Ranking nanobody variants against a Bradymonadales JAB domain-containing protein

Target, the JAB domain-containing protein: MSASLHRVDERWTPALLAELSTWVSAAYPEEGCGLVLQSEDGSWRFHPCENVADRYHALDPEMYPRTARDFYMIDPMEFVRVDERGEHLAAIVHSHPDVGDYFSAEDVAAATFPRDSEEEALEPIYPDTDYLVVSVRKGQADGATLFRFLEEQGGFEGVRRFEAPELHRGEAALKGSAEAVS

Binder, the starting nanobody: DVQLVESGGGLVQPGGSLRLSCAASGFTFIASSMSWFRQAPGKEREFIGAIYLLASRAYYAVSEKGRFTISRDNSKNTLYLQMNSLRPEDTAVYYCAATARLGGPKRSSDFQYWGQGTLVTVSS

Computed backbone of the complex, before any changes:
Amino acid sequence: MSASLHRVDERWTPALLAELSTWVSAAYPEEGCGLVLQSEDGSWRFHPCENVADRYHALDPEMYPRTARDFYMIDPMEFVRVDERGEHLAAIVHSHPDVGDYFSAEDVAAATFPRDSEEEALEPIYPDTDYLVVSVRKGQADGATLFRFLEEQGGFEGVRRFEAPELHRGEAALKGSAEAVS
Amino acid sequence: DVQLVESGGGLVQPGGSLRLSCAASGFTFIASSMSWFRQAPGKEREFIGAIYLLASRAYYAVSEKGRFTISRDNSKNTLYLQMNSLRPEDTAVYYCAATARLGGPKRSSDFQYWGQGTLVTVSS
Repeated sequence: MSASLHRVDERWTPALLAELSTWVSAAYPEEGCGLVLQSEDGSWRFHPCENVADRYHALDPEMYPRTARDFYMIDPMEFVRVDERGEHLAAIVHSHPDVGDYFSAEDVAAATFPRDSEEEALEPIYPDTDYLVVSVRKGQADGATLFRFLEEQGGFEGVRRFEAPELHRGEAALKGSAEAVS
Repeated sequence: DVQLVESGGGLVQPGGSLRLSCAASGFTFIASSMSWFRQAPGKEREFIGAIYLLASRAYYAVSEKGRFTISRDNSKNTLYLQMNSLRPEDTAVYYCAATARLGGPKRSSDFQYWGQGTLVTVSS
């Protein structure tokens, strides 16, 4: 069966990919996370987020039984601030340490309205937001898959995969800027 | 701290309508998913529906679609439940609940904050 090629937004630039992959890799062996935001002028930026899973777990381990090792949680105020700024949430980014860049059943459940049965159609809570899952192995980003809800497929599908060289291509520009500090 | 206070309950005739309010105080209202539950005498607490954080629409339990409407007014920190075509089996204590969880929680154990409840009695 041939894989479907879907057009992806070209605003996934080398600089953006390098920034987000560097951020989530630094969280290894925990899950890293962040947001890709579209400003009023149409430009995209990466907004790094703290994974607050451990904080919530410590507050109430019965309500929040998962930790940052195998779960991510973004402070809900991050989403409120995005809305207050009038920005569009283009993607939610998180990493999977040592297990690959797949979209798990748990990821699907977190992205969709609840269902009473498996026969009920899936419906995305955020229909205009993609999910980027970054595979981080031994502290290094080695691939990422962009997942989008496709109504015709009735679920989330991988619409583009970024290979490791693509994720790292923009790193030289980032390091050059940081090394200019003197 | 977060407080949730339900109001608007009371006695109503079958076929009538009632609007419940849930006034929220504390910093979490804006950054929370909000839900209505109810508990009839001798029954388990039942999910009615929710407005999830930044979701495009409210979500309803299948059994309640078409008669109940959930809405949210962020400027007043208030969640509403509009109930139409009420039946005696809608008699229950109605609870407002909130959580910081993202996604679509619907079990009572998924919600961190609860109000004290408001009683709705549907009887002639």

At the starting site, the binder's CDR1 and CDR2 loops meet a helix bearing target Pro76, Phe79 and Val80. CDR2 also covers target Phe113 and Pro114, while CDR3 reaches target Tyr56, Met63 and Tyr64. All structures and binding outcomes here are computed rather than measured.

Each candidate is built on and compared with the template, the best design so far. Residues belong to the binder unless marked as the target's.

How would Lys106Asn change the binder's engagement with the target?

Prediction: It strengthens engagement. In CDR3, asparagine keeps lysine's contact with target Pro114 but gives up a salt bridge to target Asp116 and a hydrogen bond to the backbone of target Arg115. These losses do not explain the gain. The candidate becomes the template.

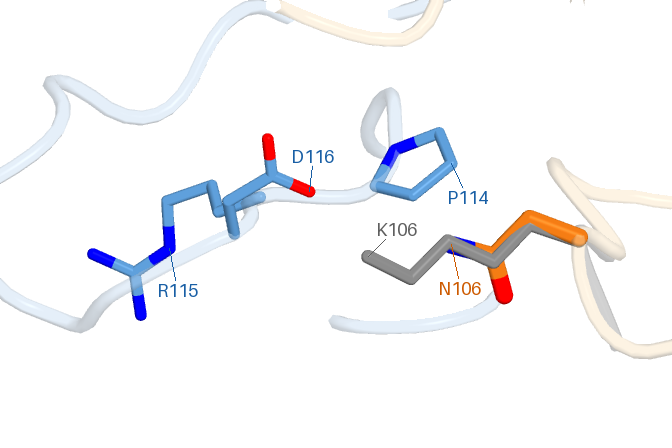
Lys106Asn, with the old side chain gray, the new one orange, and target Pro114, Arg115 and Asp116 blue. Each close-up shows one of several predicted models, with close polar atoms joined by dashes; the text goes by what most predictions agree on, which may be fewer bonds.

Can the Gly103Thr candidate out-bind the template?

Prediction: No, it falls far short. Gly103 in CDR3 grazes target Ala110 and Ile125, and with threonine the binder cannot be placed reliably. A branched side chain may crowd this spot or restrict a backbone shape that glycine allows.

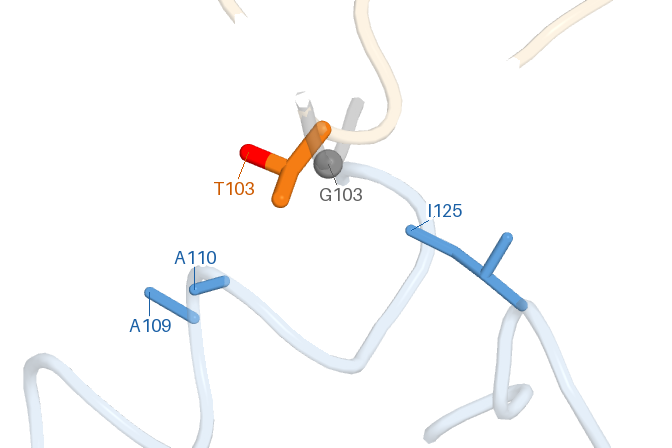
Gly103Thr beside target Ala109, Ala110 and Ile125.

Where does the candidate with Ala55Ser and Asn106Leu stand relative to the template in binding?

Prediction: Behind the template. Ala55 in CDR2 rests against target Phe113, whereas the more polar serine only brushes target Ile125. Leu106 loses asparagine's contact with target Pro114 and finds no lasting partner. The binder also shifts, taking Leu53 off target Phe79, and either replacement could be responsible.

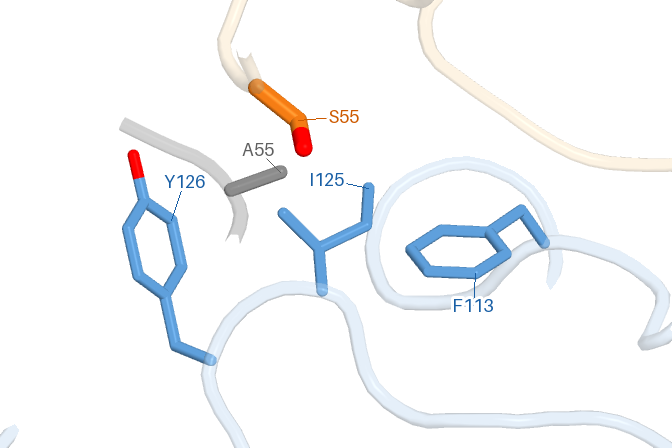
Ala55Ser beside target Phe113, Ile125 and Tyr126.

How would Gly103Ala change engagement with the target?

Prediction: It weakens engagement greatly. Alanine skims target Ala109 and Ala110, much as glycine skims target Ala110 and Ile125, so the contacts explain little. Since both alanine and threonine are costly here, the loop probably depends on glycine's small size or backbone freedom.

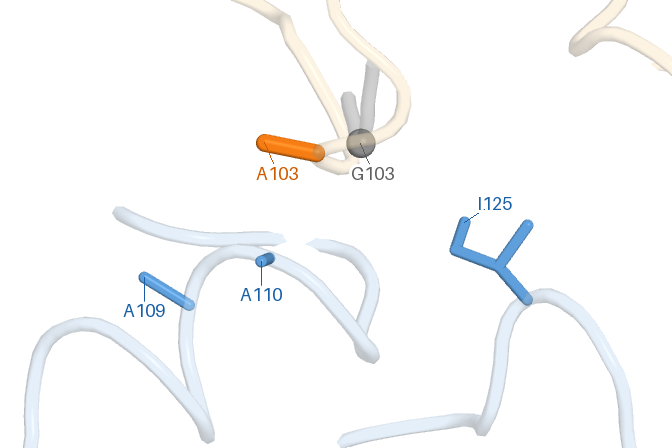
Gly103Ala with target Ala109, Ala110 and Ile125.

Can a candidate carrying Tyr59Phe and Ala100Pro out-bind the template?

Prediction: Yes, it can. Without its hydroxyl, the CDR2 ring at 59 stays on target Phe113 and trades target Pro114 for Ile125. In CDR3, proline keeps alanine's contact with target Tyr56 and adds target Met73. Both suit nonpolar neighbors, and proline may also steady the loop, though their separate contributions are unknown. Both enter the template.

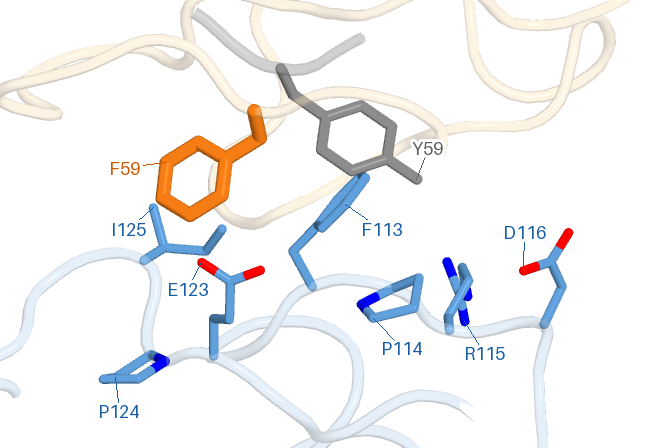
Tyr59Phe among target residues including Phe113, Pro114 and Ile125.

Where do Tyr52Asn and Leu54Ile together place the binder relative to the template?

Prediction: Far behind it. In the template's CDR2, Tyr52 lies against target Phe113 and Ile125, and Leu54 against target Phe79 and Asp83. The candidate has no dependable modelled position. Losing the broad ring, or moving a branch nearer the backbone, may spoil that packing.

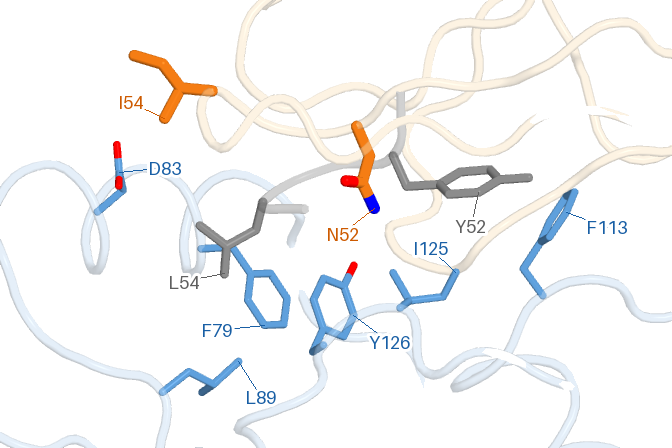
Tyr52Asn and Leu54Ile laid onto the template's pose, near target Phe79, Asp83, Phe113 and Ile125.

How would Gly104His with Asp110Gln change engagement?

Prediction: The pair weakens it sharply. Both sit in CDR3, where Gly104 lightly meets a stretch including target Thr112 and Phe113, and Asp110 brushes target Met63 and Arg115. No convincing complex emerges for the candidate. Histidine may be too large for glycine's place, but the other replacement could also matter.

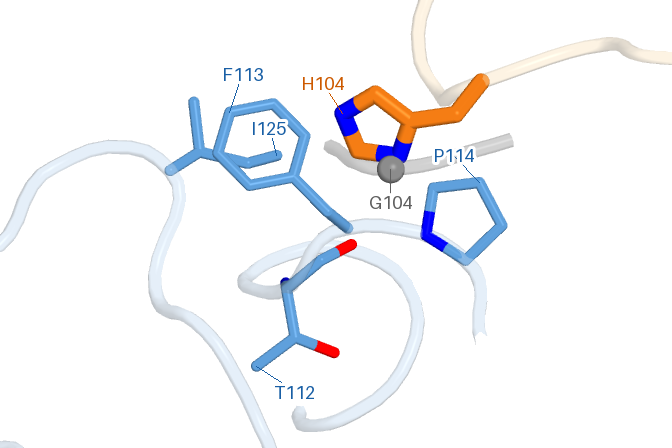
Gly104His beside target Thr112, Phe113, Pro114 and Ile125.

Can the candidate with Phe59Ile and Arg101Phe out-bind the template?

Prediction: No, it trails by a wide margin. It removes the ring lying on target Phe113 and Ile125, along with a CDR3 arginine that contacts target Tyr64 and hydrogen-bonds to the backbone of target Met63. Its placement is too uncertain to assign new contacts. Isoleucine may cover the patch poorly, or a rigid ring may fit badly at 101.

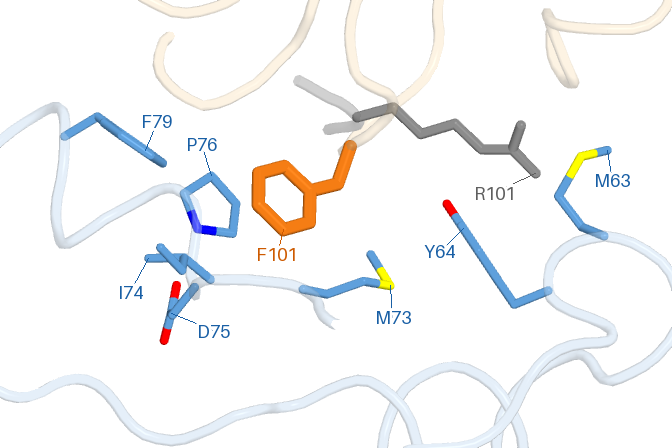
Arg101Phe among target residues including Met63, Tyr64 and Met73.

Where does the candidate with Thr28Tyr and Leu102Ile stand in binding?

Prediction: About level with the template. Position 28 in CDR1 touches target Met77 before and after, and position 102 in CDR3 stays against target Phe79. The larger ring and the rearranged hydrocarbon find no new partners, which may explain the tie. Neither is kept.

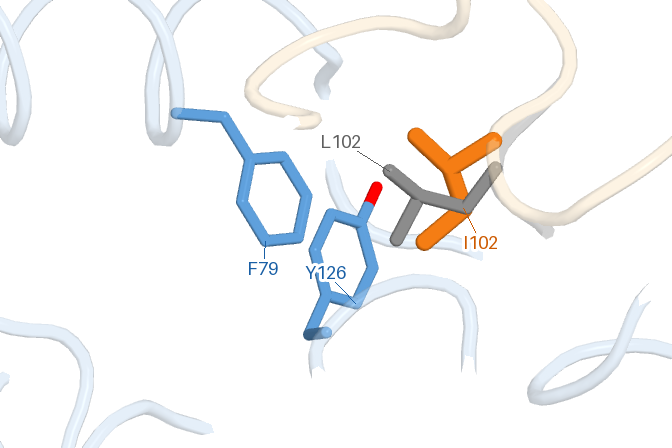
Leu102Ile beside target Phe79 and Tyr126.

How would Tyr52Ile and Phe59His change the binder's engagement?

Prediction: They weaken it greatly. Isoleucine retains tyrosine's partners, target Phe113 and Ile125, while histidine keeps target Phe113 but swaps target Ile125 for Pro114. Framework Phe47 also loses target Phe113. Much of the contact persists, so its quality may be what suffers: isoleucine lacks a flat face, and histidine is smaller and more polar than phenylalanine.

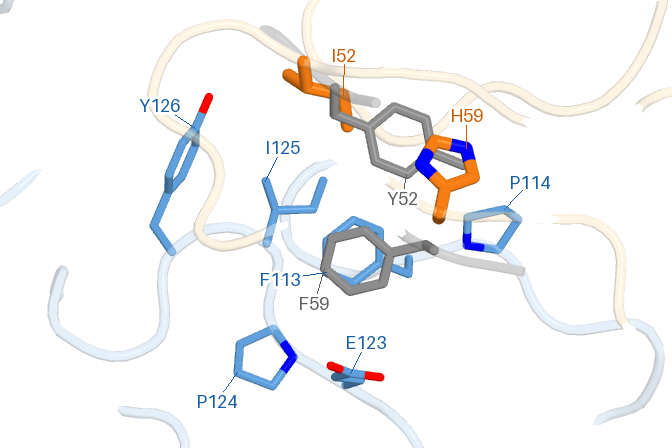
Tyr52Ile and Phe59His near target Phe113, Pro114 and Ile125.

Can a candidate combining Arg107Met and Phe111Ser out-bind the template?

Prediction: No, it falls far short. In CDR3, Arg107 sits near the like charge of target Arg115, and Phe111 only grazes target Met63. Removing the repulsion might seem helpful, yet the candidate settles into no trustworthy pose. Phe111 may support the loop's own shape, a role its target contacts would not reveal.

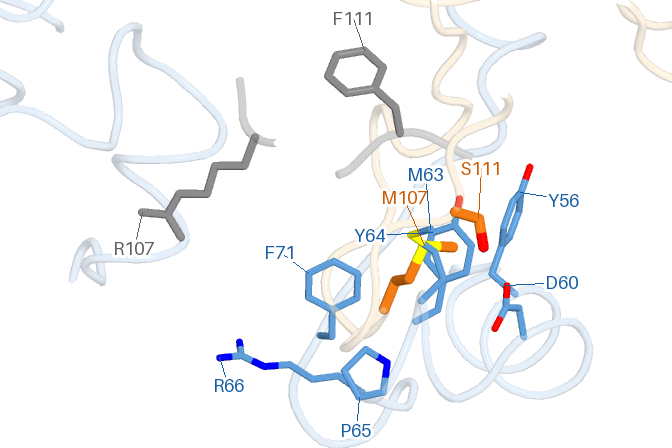
Arg107Met and Phe111Ser laid onto the template's pose, with target Tyr56, Met63 and Tyr64.

Where do Arg101Pro and Asp110Thr leave the binder relative to the template?

Prediction: Far behind it. The template's Arg101 bonds to the backbone of target Met63 and leans on target Tyr64, while Asp110 makes only glancing contact. How the candidate docks is unresolved. Proline may bend CDR3 unfavorably, or the loop may need the aspartate.

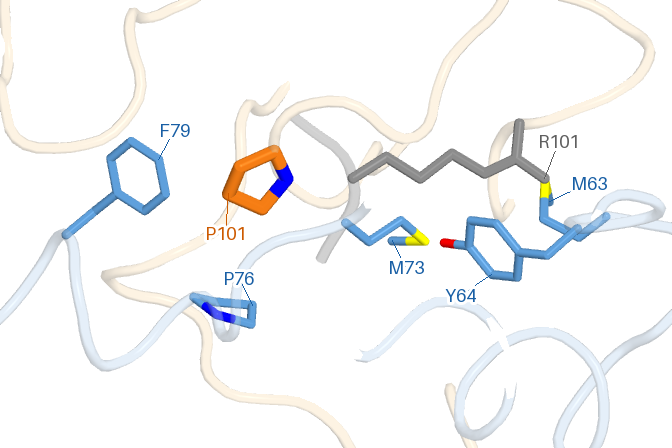
Arg101Pro near target Met63, Tyr64 and Met73.

How would Ile30Ser and Leu102Gln change engagement with the target?

Prediction: They strengthen it. Glutamine preserves leucine's contact with target Phe79, adds packing against target Ile74 and hydrogen-bonds to that residue's backbone. Serine in CDR1 loosens isoleucine's contact with target Val80, while Leu54 gains target Leu89. An amide satisfying a backbone group beside a nonpolar patch is a plausible cause, though neither replacement is tested alone. Both join the template.

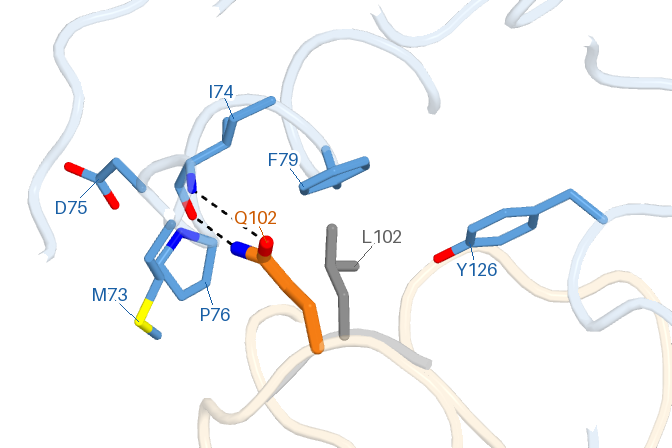
Leu102Gln among target residues including Ile74, Pro76 and Phe79.

Can the candidate with Ala31Trp and Leu53Ile out-bind the template?

Prediction: No, it falls short. Tryptophan in CDR1 extends alanine's contact with target Pro76 to target Met77 and Val80. Isoleucine in CDR2 keeps target Phe79 and the backbone hydrogen bond to target Tyr126, but loses target Pro76. Leucine's shape may matter more than the added coverage, or tryptophan may fit awkwardly.

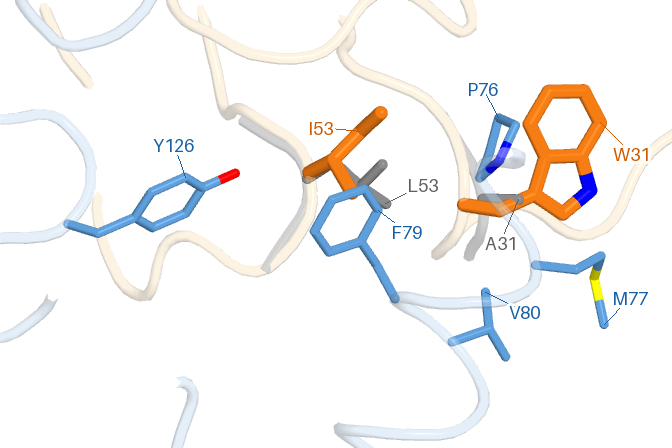
Ala31Trp and Leu53Ile with target Pro76, Met77, Phe79, Val80 and Tyr126.

Where does the candidate with Arg107Lys and Asp110Ile stand in binding?

Prediction: Far behind the template. Lysine loses arginine's faint contacts with target Arg115 and Asp116, while isoleucine, like aspartate, just reaches target Met63. Elsewhere, Lys65 loses its salt bridge to target Glu123 and Gln102 its packing on target Ile74, although other contacts form. So large an effect from peripheral positions suggests a change in loop shape.

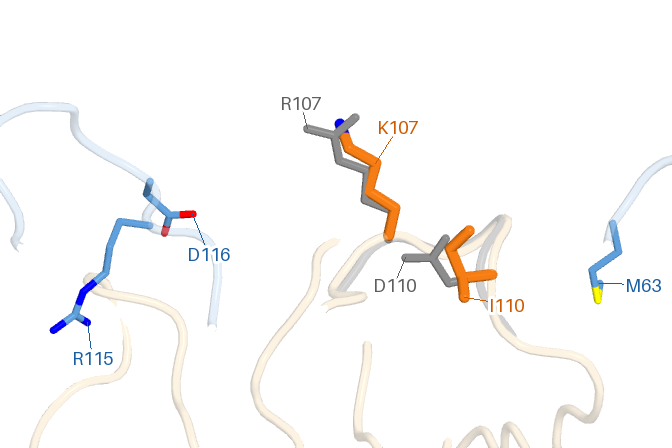
Arg107Lys and Asp110Ile with target Met63, Arg115 and Asp116.

How would Arg101Leu and Asn106Arg change the binder's engagement?

Prediction: They strengthen it. Leu101 gives up the hydrogen bond to the backbone of target Met63 and nestles against target Tyr64 and Met73. Arg106 lies along target Phe113 and Pro114, which asparagine hardly reaches, and Pro100 gains target Tyr64. Leucine's hydrocarbon and arginine's long chain may both improve packing, but their effects cannot be separated. Both pass into the template.

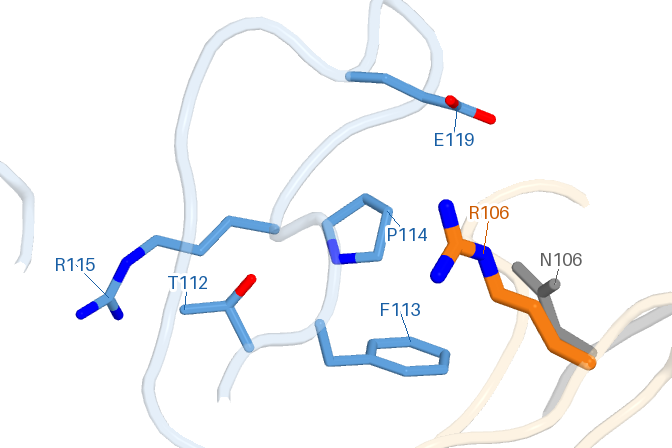
Asn106Arg near target Phe113, Pro114 and Arg115.

Can a candidate with Gln102Leu and Gly103Tyr out-bind the template?

Prediction: No, it does much worse. Leucine still touches target Ile74 and Phe79 but loses glutamine's hydrogen bond. Tyrosine presses against target Phe71 and Ala110, replacing glycine's light contacts. The lost bond may contribute, and the alanine and threonine results suggest that giving up Gly103 is itself costly.

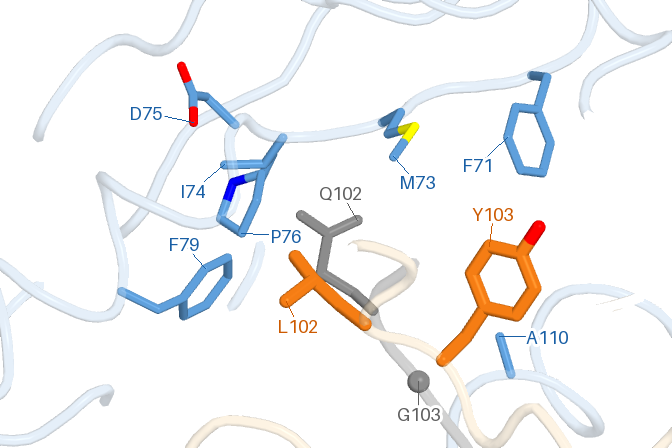
Gln102Leu and Gly103Tyr near target Phe71, Ile74, Phe79 and Ala110.

The best design overall carries Ile30Ser, Tyr59Phe, Ala100Pro, Arg101Leu, Leu102Gln and Lys106Arg. Its predicted binding ranks far above the start, and its interface is modelled with confidence.

Its sequence: DVQLVESGGGLVQPGGSLRLSCAASGFTFSASSMSWFRQAPGKEREFIGAIYLLASRAFYAVSEKGRFTISRDNSKNTLYLQMNSLRPEDTAVYYCAATPLQGGPRRSSDFQYWGQGTLVTVSS

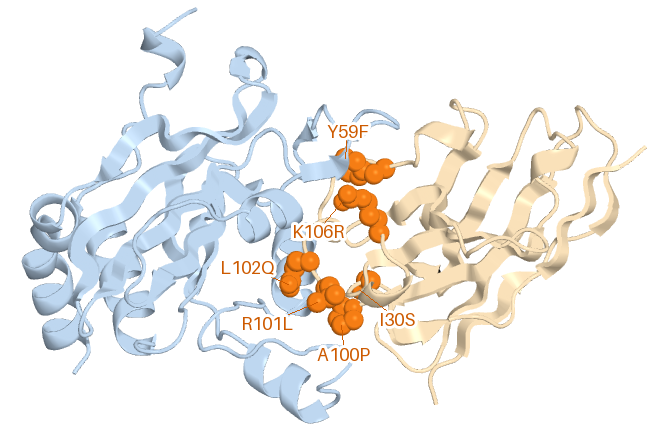
The whole final complex, with the target pale blue, the binder pale orange and side chains that differ from the start as orange spheres.

What does this target want from a binder?

The predictions favor aromatic cover for target Phe113 and Ile125, supplied by Tyr52 and Phe59, with Phe47 alongside. Nearby, the long Arg106 reaches target Pro114, and Arg57 pairs with target Glu123. On the helix around target Phe79, they favor Leu53 and Leu54 with a small Ala31. In CDR3, the preferred combination sets nonpolar Pro100 and Leu101 against target Tyr64 and Met73, while Gln102 hydrogen-bonds to the backbone of target Ile74 and Gln112 to target Tyr64.

The clearest thing to avoid is a side chain at Gly103. Candidates that replace Tyr52, Gly104, Arg107, Asp110 or Phe111, or put isoleucine or histidine at 59, are also predicted to fare poorly, though always with a second replacement that may share the blame. Overall, the predictions favor refining the residues that pack on the target while preserving the CDR3 glycines and the lightly contacting residues that may shape the loop.